The target is a DUF4878 domain-containing protein from Neisseria.

Target sequence: MRILSKSLSTLAVMMLVACSGHSPEDTAKDFTQKSYEGDAEAVIAMIHFPDQEKNKPGVEDMLNGKVKAAVSQQKAYADEYGGIDEISADPAVISGENNDAAQVEVHIRFKQGETKDDNVRLIKTDDGWKVRL

Starting nanobody, numbered sequentially along the chain: QVQLQESGGGLVQAGGSLRLSCAASGRTLSINAMGWFRQAPGKEREFVTAISGFDGYANYADSVKGRFTISRDNAKNTAYLQMNSLKPEDTAVYYCAGSFFTPGYSESSYNYWGQGTQVTVSS

Predicted starting complex, target first:
């Protein structure tokens, strides 16, 4: 009976799909790490663009400019203190009737001992969790 | 270089109202969140409220919910704190703060600070 081989293939596919998702905690840590590394393209890709501005060309360019400026400052700060040593996240605080909003407190230690905390707001989309600035 | 300047502090009787302003100047493009912290005598500085410059999301400490309202005018790079139903416990130096990205609850979330404005609520 070939049901077991189909079941194994289905389980493998389902496990691959399950492993492809990021938790809100992982997304918040990834966002934070990429911002301190100066990776503006990665940071922009993680941000949820608000629907009320629906494809208005000037607004998207302005948002990208603000993100690039902020990422540049984050990298300069991290470099001043020797780069990131450790990032950790508290458990997400989930909200919304569909459990589609989250807030995550992220804790950063730099190699020279300075620390920062950031609160990252997220929304669940068809593409996974995205950051709301 | 960003500068934050508070104004609007003063003496007010309990039950009264006061409105604080915080004007940001300089390289303000990198500031997304603006907020308010306060420090009462002998206490650590604590979060009061913050607002996102992207979507206007605002968050409040439990002790001020329903009494305080934050708003901002992005064209003027200015945040406002309307304080109603003031209590003697609201007596503190109020500090404006600015962050590169998201509004946070901790001092360490903020990159720029004003010099503070005194609010005194008499009983």
């Amino acid at each position: 009976m070939r049901i077991l081989s189909k079941s194994l293939s289905t389980l493998a596919v389902m496990m691959l799909v399950a492993c492809s998702g990021h938790s809100p905690e992982d997304t918040a840590k990834d966002f934070t790490q990429k911002s301190y590394e100066g990776d503006a393209e990665a940071v922009i890709a993680m941000i949820h663009f608000p629907d009320q501005e629906k494809n208005k060309p000037g607004v998207e360019d302005m948002l990208n400019g603000k993100v690039k400026a902020a990422v540049s400052q984050q990298k300069a700060y991290a470099d001043e203190y020797g780069g990131i040593d450790e990032i950790s996240a508290d458990p997400a605080v989930i909200s919304g009737e569909n459990n589609d909003a989250a807030q995550v407190e992220v804790h950063i230690r730099f190699k020279q001992g300075e620390t920062k905390d950031d609160n990252v707001r997220l929304i669940k989309t068809d593409d996974g969790w995205k950051v709301r600035l | 270089q960003v500068q934050l300047q508070e104004s609007g502090g003063g003496l007010v009787q309990a039950g009264g109202s006061l409105r604080l302003s915080c004007a940001a100047s300089g390289r303000t493009l990198s500031i997304n969140a603006m907020g308010w912290f306060r420090q009462a005598p002998g206490k650590e500085r604590e979060f009061v409220t913050a607002i996102s410059g992207f979507d206007g999301y605002a968050n409040y400490a439990d002790s001020v919910k329903g009494r305080f309202t934050i708003s901002r005018d992005n064209a003027k790079n200015t945040a406002y704190l309307q304080m109603n139903s003031l209590k003697p416990e609201d007596t503190a130096v109020y500090y404006c703060a600015g962050s590169f990205f998201t509004p946070g609850y901790s001092e360490s979330s903020y990159n720029y600070w004003g010099q503070g404005t005194q609010v005194t609520v008499s009983s």

All structures and binding outcomes described here come from computation, and none has been measured.

The first step makes the substitution Ser106→Lys in the nanobody's CDR3, where serine only grazes the target's Asp117. The variant is a better predicted binder and becomes the current lead. Lysine lies against Asp117, and its length and positive charge probably suit this acidic stretch of strand.

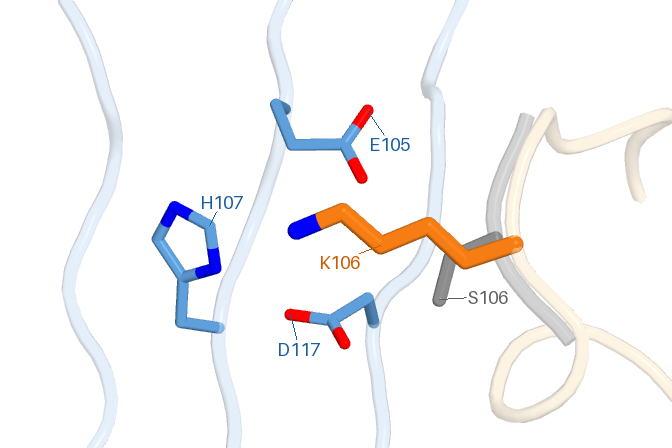
Ser106→Lys beside the target's Glu105, His107 and Asp117, with the old side chain gray, the new one orange and target residues blue. Dashes in these pictures mark polar contacts in a single prediction; the text counts only contacts that most of the models share.

Ser52→Leu/Ser108→Asn/Tyr110→Gly alters CDR2 and CDR3. Ser52 hydrogen-bonds to the backbone of the target's Leu133, Ser108 bonds to its Lys116 and Asp117, and Tyr110 brushes its Lys116. This is a far poorer predicted binder, and the current lead stands. The variant has no reliable modelled pose, so contacts cannot show which substitution is responsible.

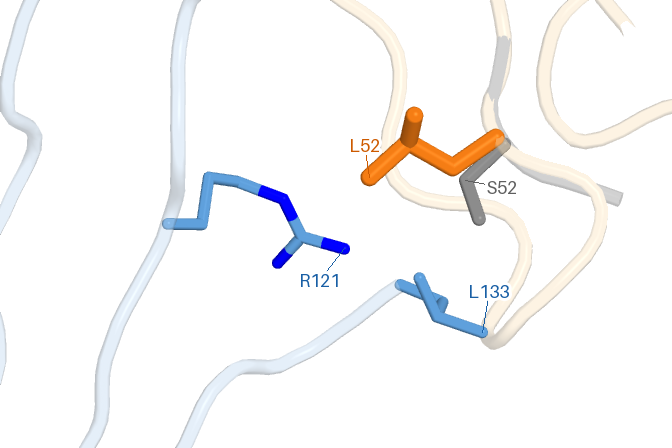
Ser52→Leu near the target's Arg121 and Leu133, with the variant overlaid on the earlier design's pose.

In CDR3, Phe100→Leu/Ser109→Asp replaces a ring resting on the target's helix at Ala70, Gln73 and Gln74, and a serine bonded to the backbone of its Asp117. The result is a better predicted binder, and both substitutions enter the current lead. Leucine covers the same helical patch, while aspartate meets the target's Asn119 but sits near the like charge of its Glu105. The binder's Thr102 picks up contacts with the target's Arg121 and Leu133, but other contacts disappear, leaving the source of the gain unclear.

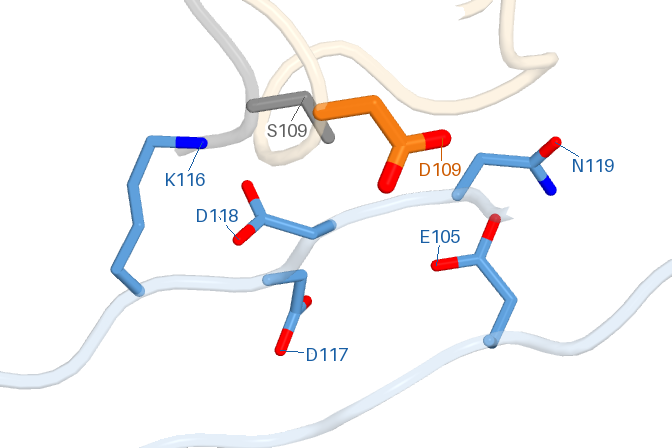
Ser109→Asp among the target's Glu105, Lys116, Asp117, Asp118 and Asn119.

Ser99→Asp/Thr102→His/Asp109→Ser stays within CDR3. Ser99 has no lasting contact, Thr102 bonds to the backbone of the target's Asn119 and touches its Arg121 and Leu133, and Asp109 lies by its Glu105 and Asn119. Together they make a better predicted binder, which takes over as the current lead.

Asp99 forms a salt bridge with the target's Lys116, despite being close to its Asp118, and His102 settles against its Phe31, Asp118, Asn119 and Val120. The restored Ser109 bonds to the target's Lys116 and Asp117, and the binder's Lys106 now pairs with the target's Glu105. Better charge matching and the ring's packing may both contribute.

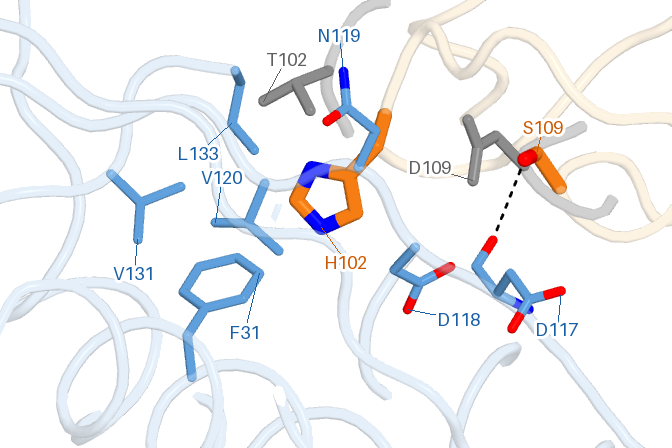
Thr102→His and Asp109→Ser, with the target's Phe31, Asp117 through Val120, Val131 and Leu133.

The next step, His102→Ala/Ser108→Lys, removes that ring from the site at the target's Phe31 and replaces a serine bonded to its Asp117. A far poorer predicted binder results, and neither substitution is kept. Lysine retains the backbone bond to Asp117 and reaches the target's Thr115, but alanine only skims its Asn119, Arg132 and Leu133. Emptying the histidine's site is a plausible cause, though the lysine could share the blame.

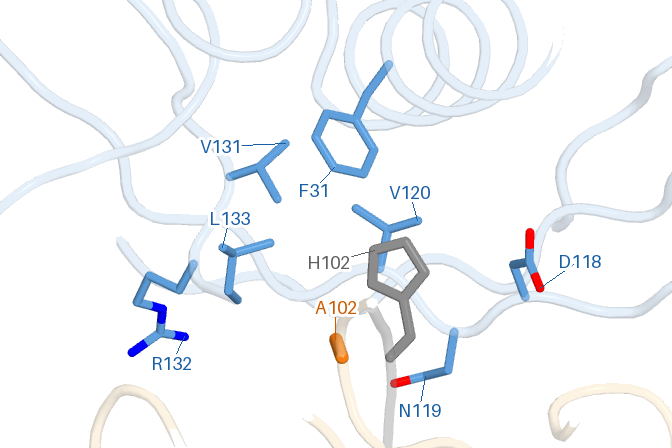
His102→Ala, with the target's Phe31, Asp118 through Val120 and Val131 through Leu133.

Leu100→Trp/Tyr105→Gln changes the CDR3 leucine on the target's Ala70, Gln73 and Gln74, and a tyrosine at the fringe of its Glu105 and Asn119. The variant is a comparable predicted binder, so the current lead stays. Tryptophan spreads onto the target's Tyr36, Tyr77 and Lys116, while glutamine finds no stable partner. Position 100 appears to have room for bulk, but the wider contact brings no net benefit in this pairing.

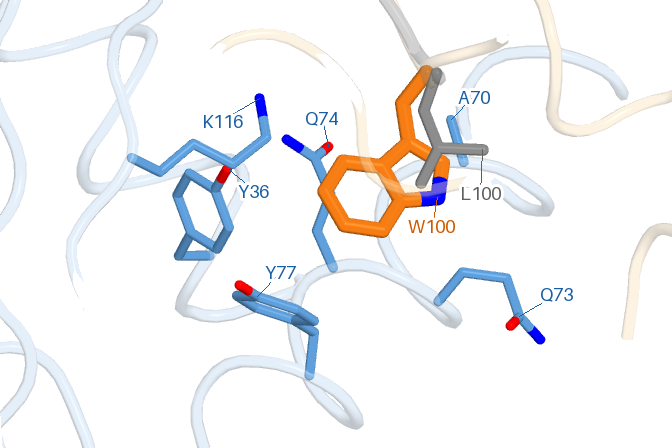
Leu100→Trp against the target's Tyr36, Ala70, Gln73, Gln74, Tyr77 and Lys116.

Asn32→Ala/Ser108→Ala/Asn111→Leu takes out polar side chains in CDR1 and CDR3. Asn32 touches the target's Leu133, Ser108 bonds to its Asp117, and Asn111 rests on its Tyr77 and Lys116. As a predicted binder the variant is about level with the current lead, which remains in place. Ala32 loses contact, Leu111 keeps the same neighbours, and Ala108 preserves the backbone bond to Asp117. That main-chain pairing probably matters more than the serine hydroxyl.

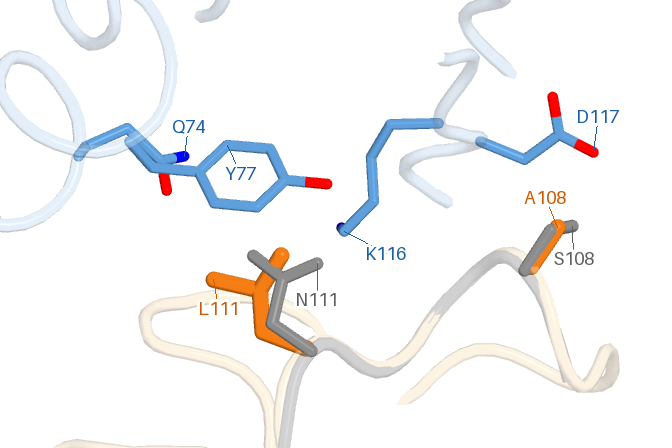
Asn111→Leu and Ser108→Ala beside the target's Gln74, Tyr77, Lys116 and Asp117.

With Ser30→Arg/Asp55→Leu, CDR1 gives up a serine on the target's Ala70 and CDR2 an aspartate paired with its Arg121. This yields a poorer predicted binder and is set aside. Arg30 bonds through its backbone to the target's Gln73, and Leu55 lies against its Pro50 and Leu63. The binder's Ser52 and Phe54 also lose their respective holds on the target's Leu133 and Phe49, suggesting that the salt bridge helps position CDR2.

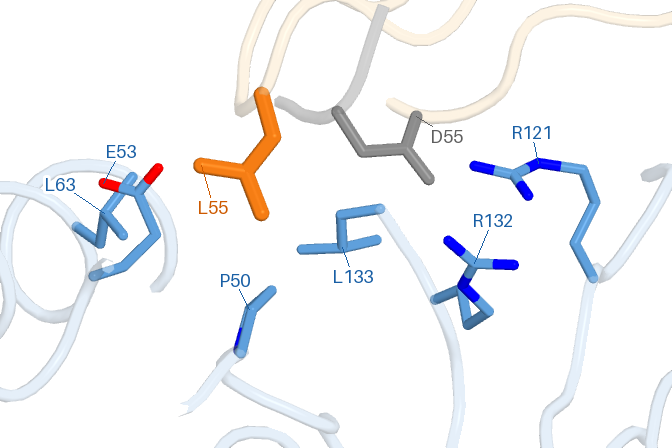
Asp55→Leu, with the target's Pro50, Glu53, Leu63, Arg121, Arg132 and Leu133.

Ser52→Gly/Leu100→His/Phe101→Tyr alters the serine bonded to the target's Leu133, the leucine on its helix, and a CDR3 ring nestled among its Phe31, Ala70, Val71, Gln74 and Leu133. The combination is a poorer predicted binder and goes no further. Glycine makes no lasting contact, and histidine keeps leucine's partners. Tyrosine gains a hydrogen bond to the target's Ser35 but leaves its Val71. The lost serine bond or added polarity against largely nonpolar surfaces could explain the decline.

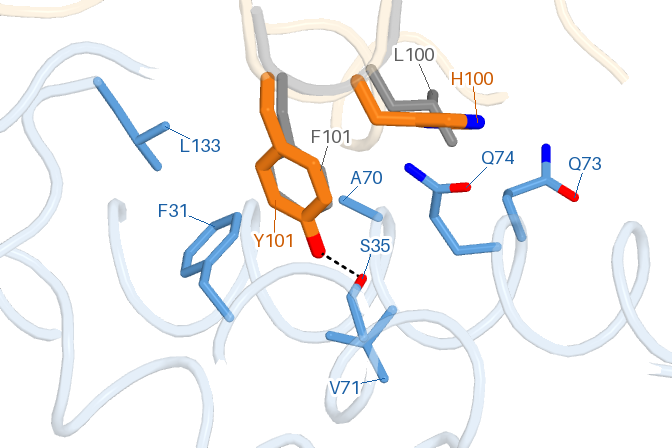
Phe101→Tyr and Leu100→His, with the target's Phe31, Ser35, Ala70, Val71, Gln73, Gln74 and Leu133.

Phe54→Ile/Phe101→Asn replaces that same CDR3 ring and a CDR2 ring lying on the target's Phe49, Pro50, Leu63 and Leu133. The variant is a far poorer predicted binder than the current lead and is dropped. Isoleucine touches the target's Leu63, Lys66 and Leu133, while asparagine keeps only its Phe31 and a hydrogen bond to its Gln74. The smaller side chains likely bury much less hydrophobic surface, although their separate effects are unknown.

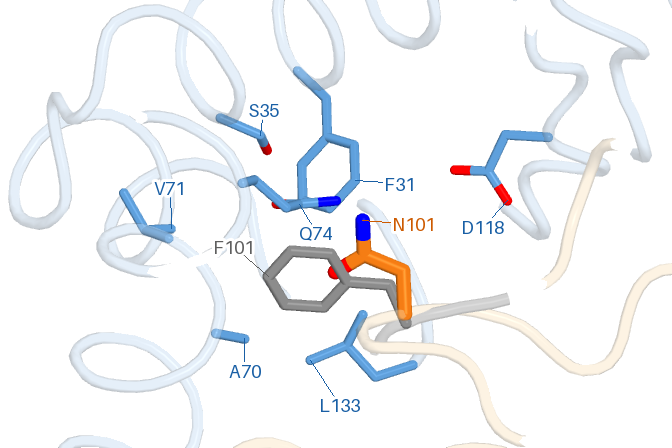
Phe101→Asn among the target's Phe31, Ser35, Ala70, Val71, Gln74, Asp118 and Leu133.

Ser30→Phe/Tyr57→Asp/His102→Asn spans all three CDRs. Ser30 touches the target's Ala70, Tyr57 bonds to its Gln103 and leans on its Arg121, and His102 occupies the site by its Phe31. The outcome is a far poorer predicted binder, leaving the current lead unchanged. Phe30 broadens contact with the target's helix and Asp57 pairs with its Arg121 and Arg132, but Asn102 reaches only its Asn119 and Val120. The new salt bridges apparently cannot make up for the rings lost at 57 and 102.

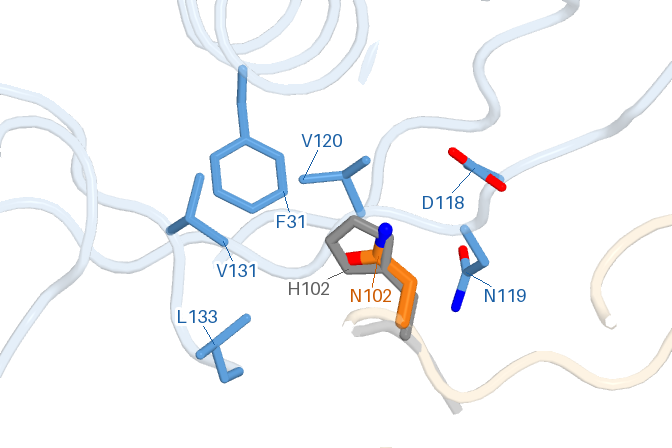
His102→Asn, with the target's Phe31, Asp118 through Val120, Val131 and Leu133.

In Ser52→Leu/Phe54→Asn/Pro103→Ala, the outgoing residues are the serine bonded to the target's Leu133, the ring on its Phe49, Pro50, Leu63 and Leu133, and a CDR3 proline grazing its Arg121. This poorer predicted binder is not carried forward. Leucine contacts the target's Arg121 and Leu133 without the hydrogen bond, asparagine retains only Leu133, and alanine brushes its Asn119. Reduced hydrophobic cover from CDR2 is a likely contributor.

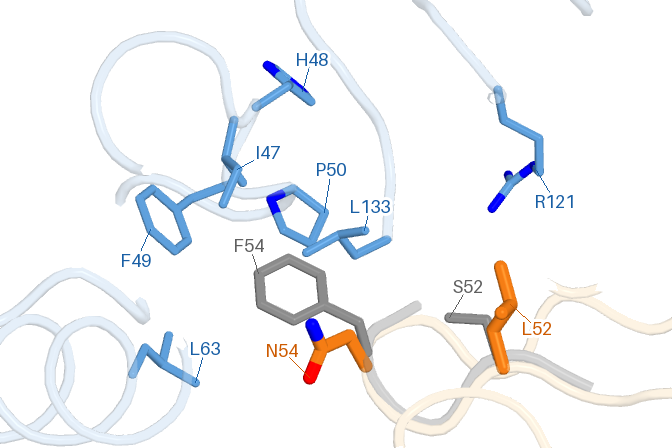
Phe54→Asn and Ser52→Leu, with the target's Ile47 through Pro50, Leu63, Arg121 and Leu133.

His102→Asn/Lys106→Arg exchanges the histidine by the target's Phe31 and the lysine that engages its Glu105 and Asp117. The pair gives a poorer predicted binder, and the current lead holds. Arginine reproduces lysine's contacts, whereas asparagine touches only the target's Asn119. This points to lost packing at 102, consistent with the earlier replacements of the histidine.

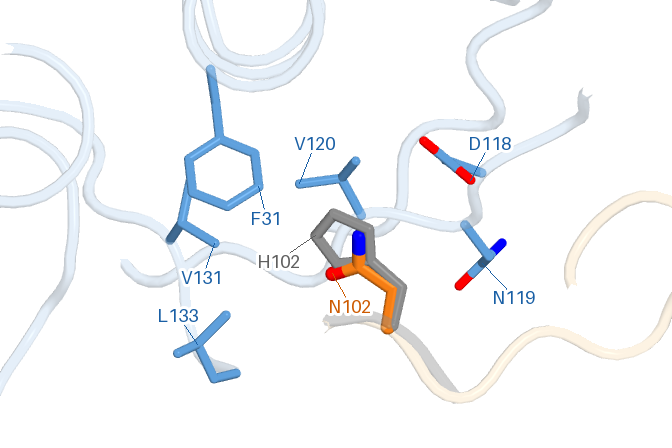
His102→Asn beside the target's Phe31, Asp118, Asn119, Val120, Val131 and Leu133.

Ser30→Phe alone replaces the CDR1 serine on the target's Ala70. The variant is an essentially equivalent predicted binder and is not adopted. The ring adds contact with the target's Lys66 to little effect, suggesting that it was not the main liability when combined with substitutions at 57 and 102.

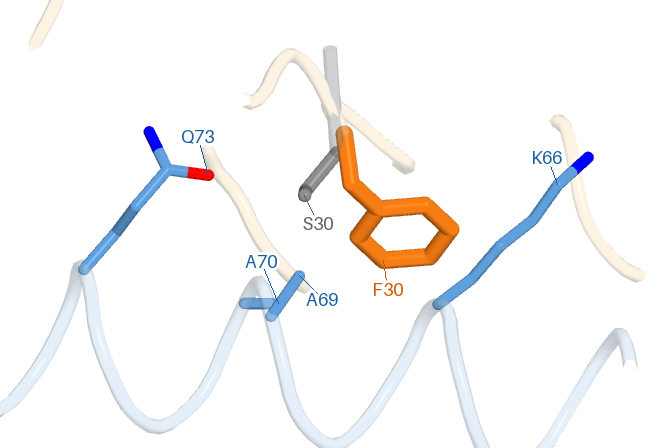
Ser30→Phe near the target's Lys66, Ala69, Ala70 and Gln73.

Phe54→Tyr/Asn111→Ser changes the CDR2 ring on the target's Phe49, Pro50, Leu63 and Leu133, and the asparagine on its Tyr77 and Lys116. Neither a clearly better nor a clearly poorer predicted binder emerges, so the current lead is retained. Tyrosine keeps Leu63 and Leu133, and serine keeps Tyr77. An aromatic ring at 54 may be enough even without the Phe49 and Pro50 contacts.

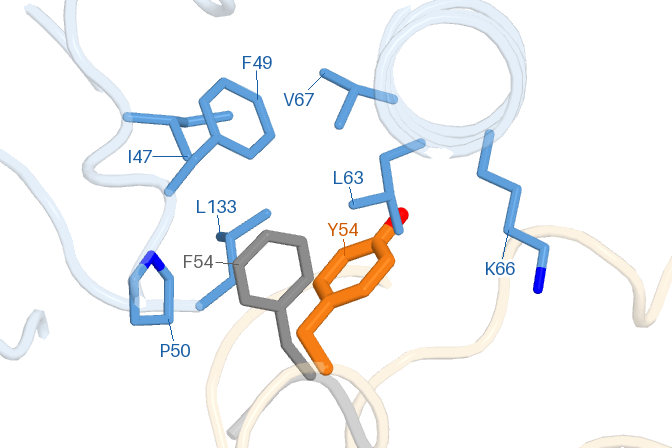
Phe54→Tyr, with the target's Ile47, Phe49, Pro50, Leu63, Lys66, Val67 and Leu133.

The best design overall comes from the fourth step and carries Ser99→Asp/Phe100→Leu/Thr102→His/Ser106→Lys, with position 109 back at serine. It is a far better predicted binder than the starting nanobody, and its interface is modelled with confidence.

Final sequence: QVQLQESGGGLVQAGGSLRLSCAASGRTLSINAMGWFRQAPGKEREFVTAISGFDGYANYADSVKGRFTISRDNAKNTAYLQMNSLKPEDTAVYYCAGDLFHPGYKESSYNYWGQGTQVTVSS

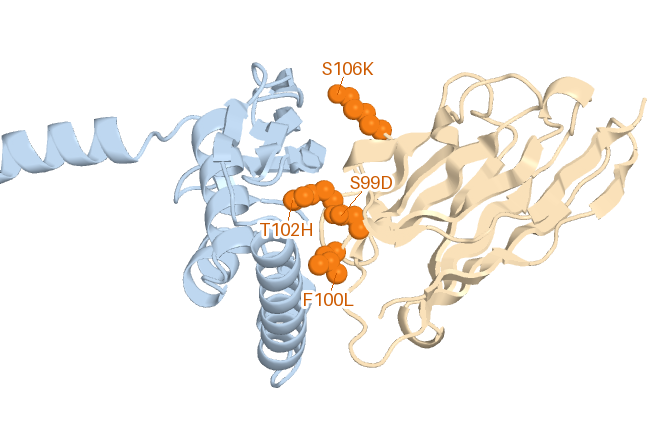
The whole final complex, with the target pale blue, the binder pale orange and side chains that differ from the start as orange spheres.

The predictions favor rings at the centre of this interface, although most of the evidence comes from combined substitutions. These are the binder's Phe101 among the target's Phe31, Ala70, Val71 and Leu133, His102 against its Phe31 and Asp118 through Val120, and an aromatic residue at 54 over its Leu63 and Leu133. At 100, leucine suits the target's helix, and tryptophan also fits.

Around this core, the predictions favor complementary charges: the binder's Asp55 with the target's Arg121, Asp99 with its Lys116, and a positive side chain at 106 by its Glu105 and Asp117. Small residues at 108 and 109 accommodate backbone bonding to that strand, and Ser52 and Tyr57 are worth keeping for their bonds to the target's Leu133 and Gln103. Binder positions 30, 32, 105 and 111 look tolerant. The predictions argue against shrinking the central rings, removing the Asp55 salt bridge, or assuming that extra contacts at the rim will compensate for lost packing at the core.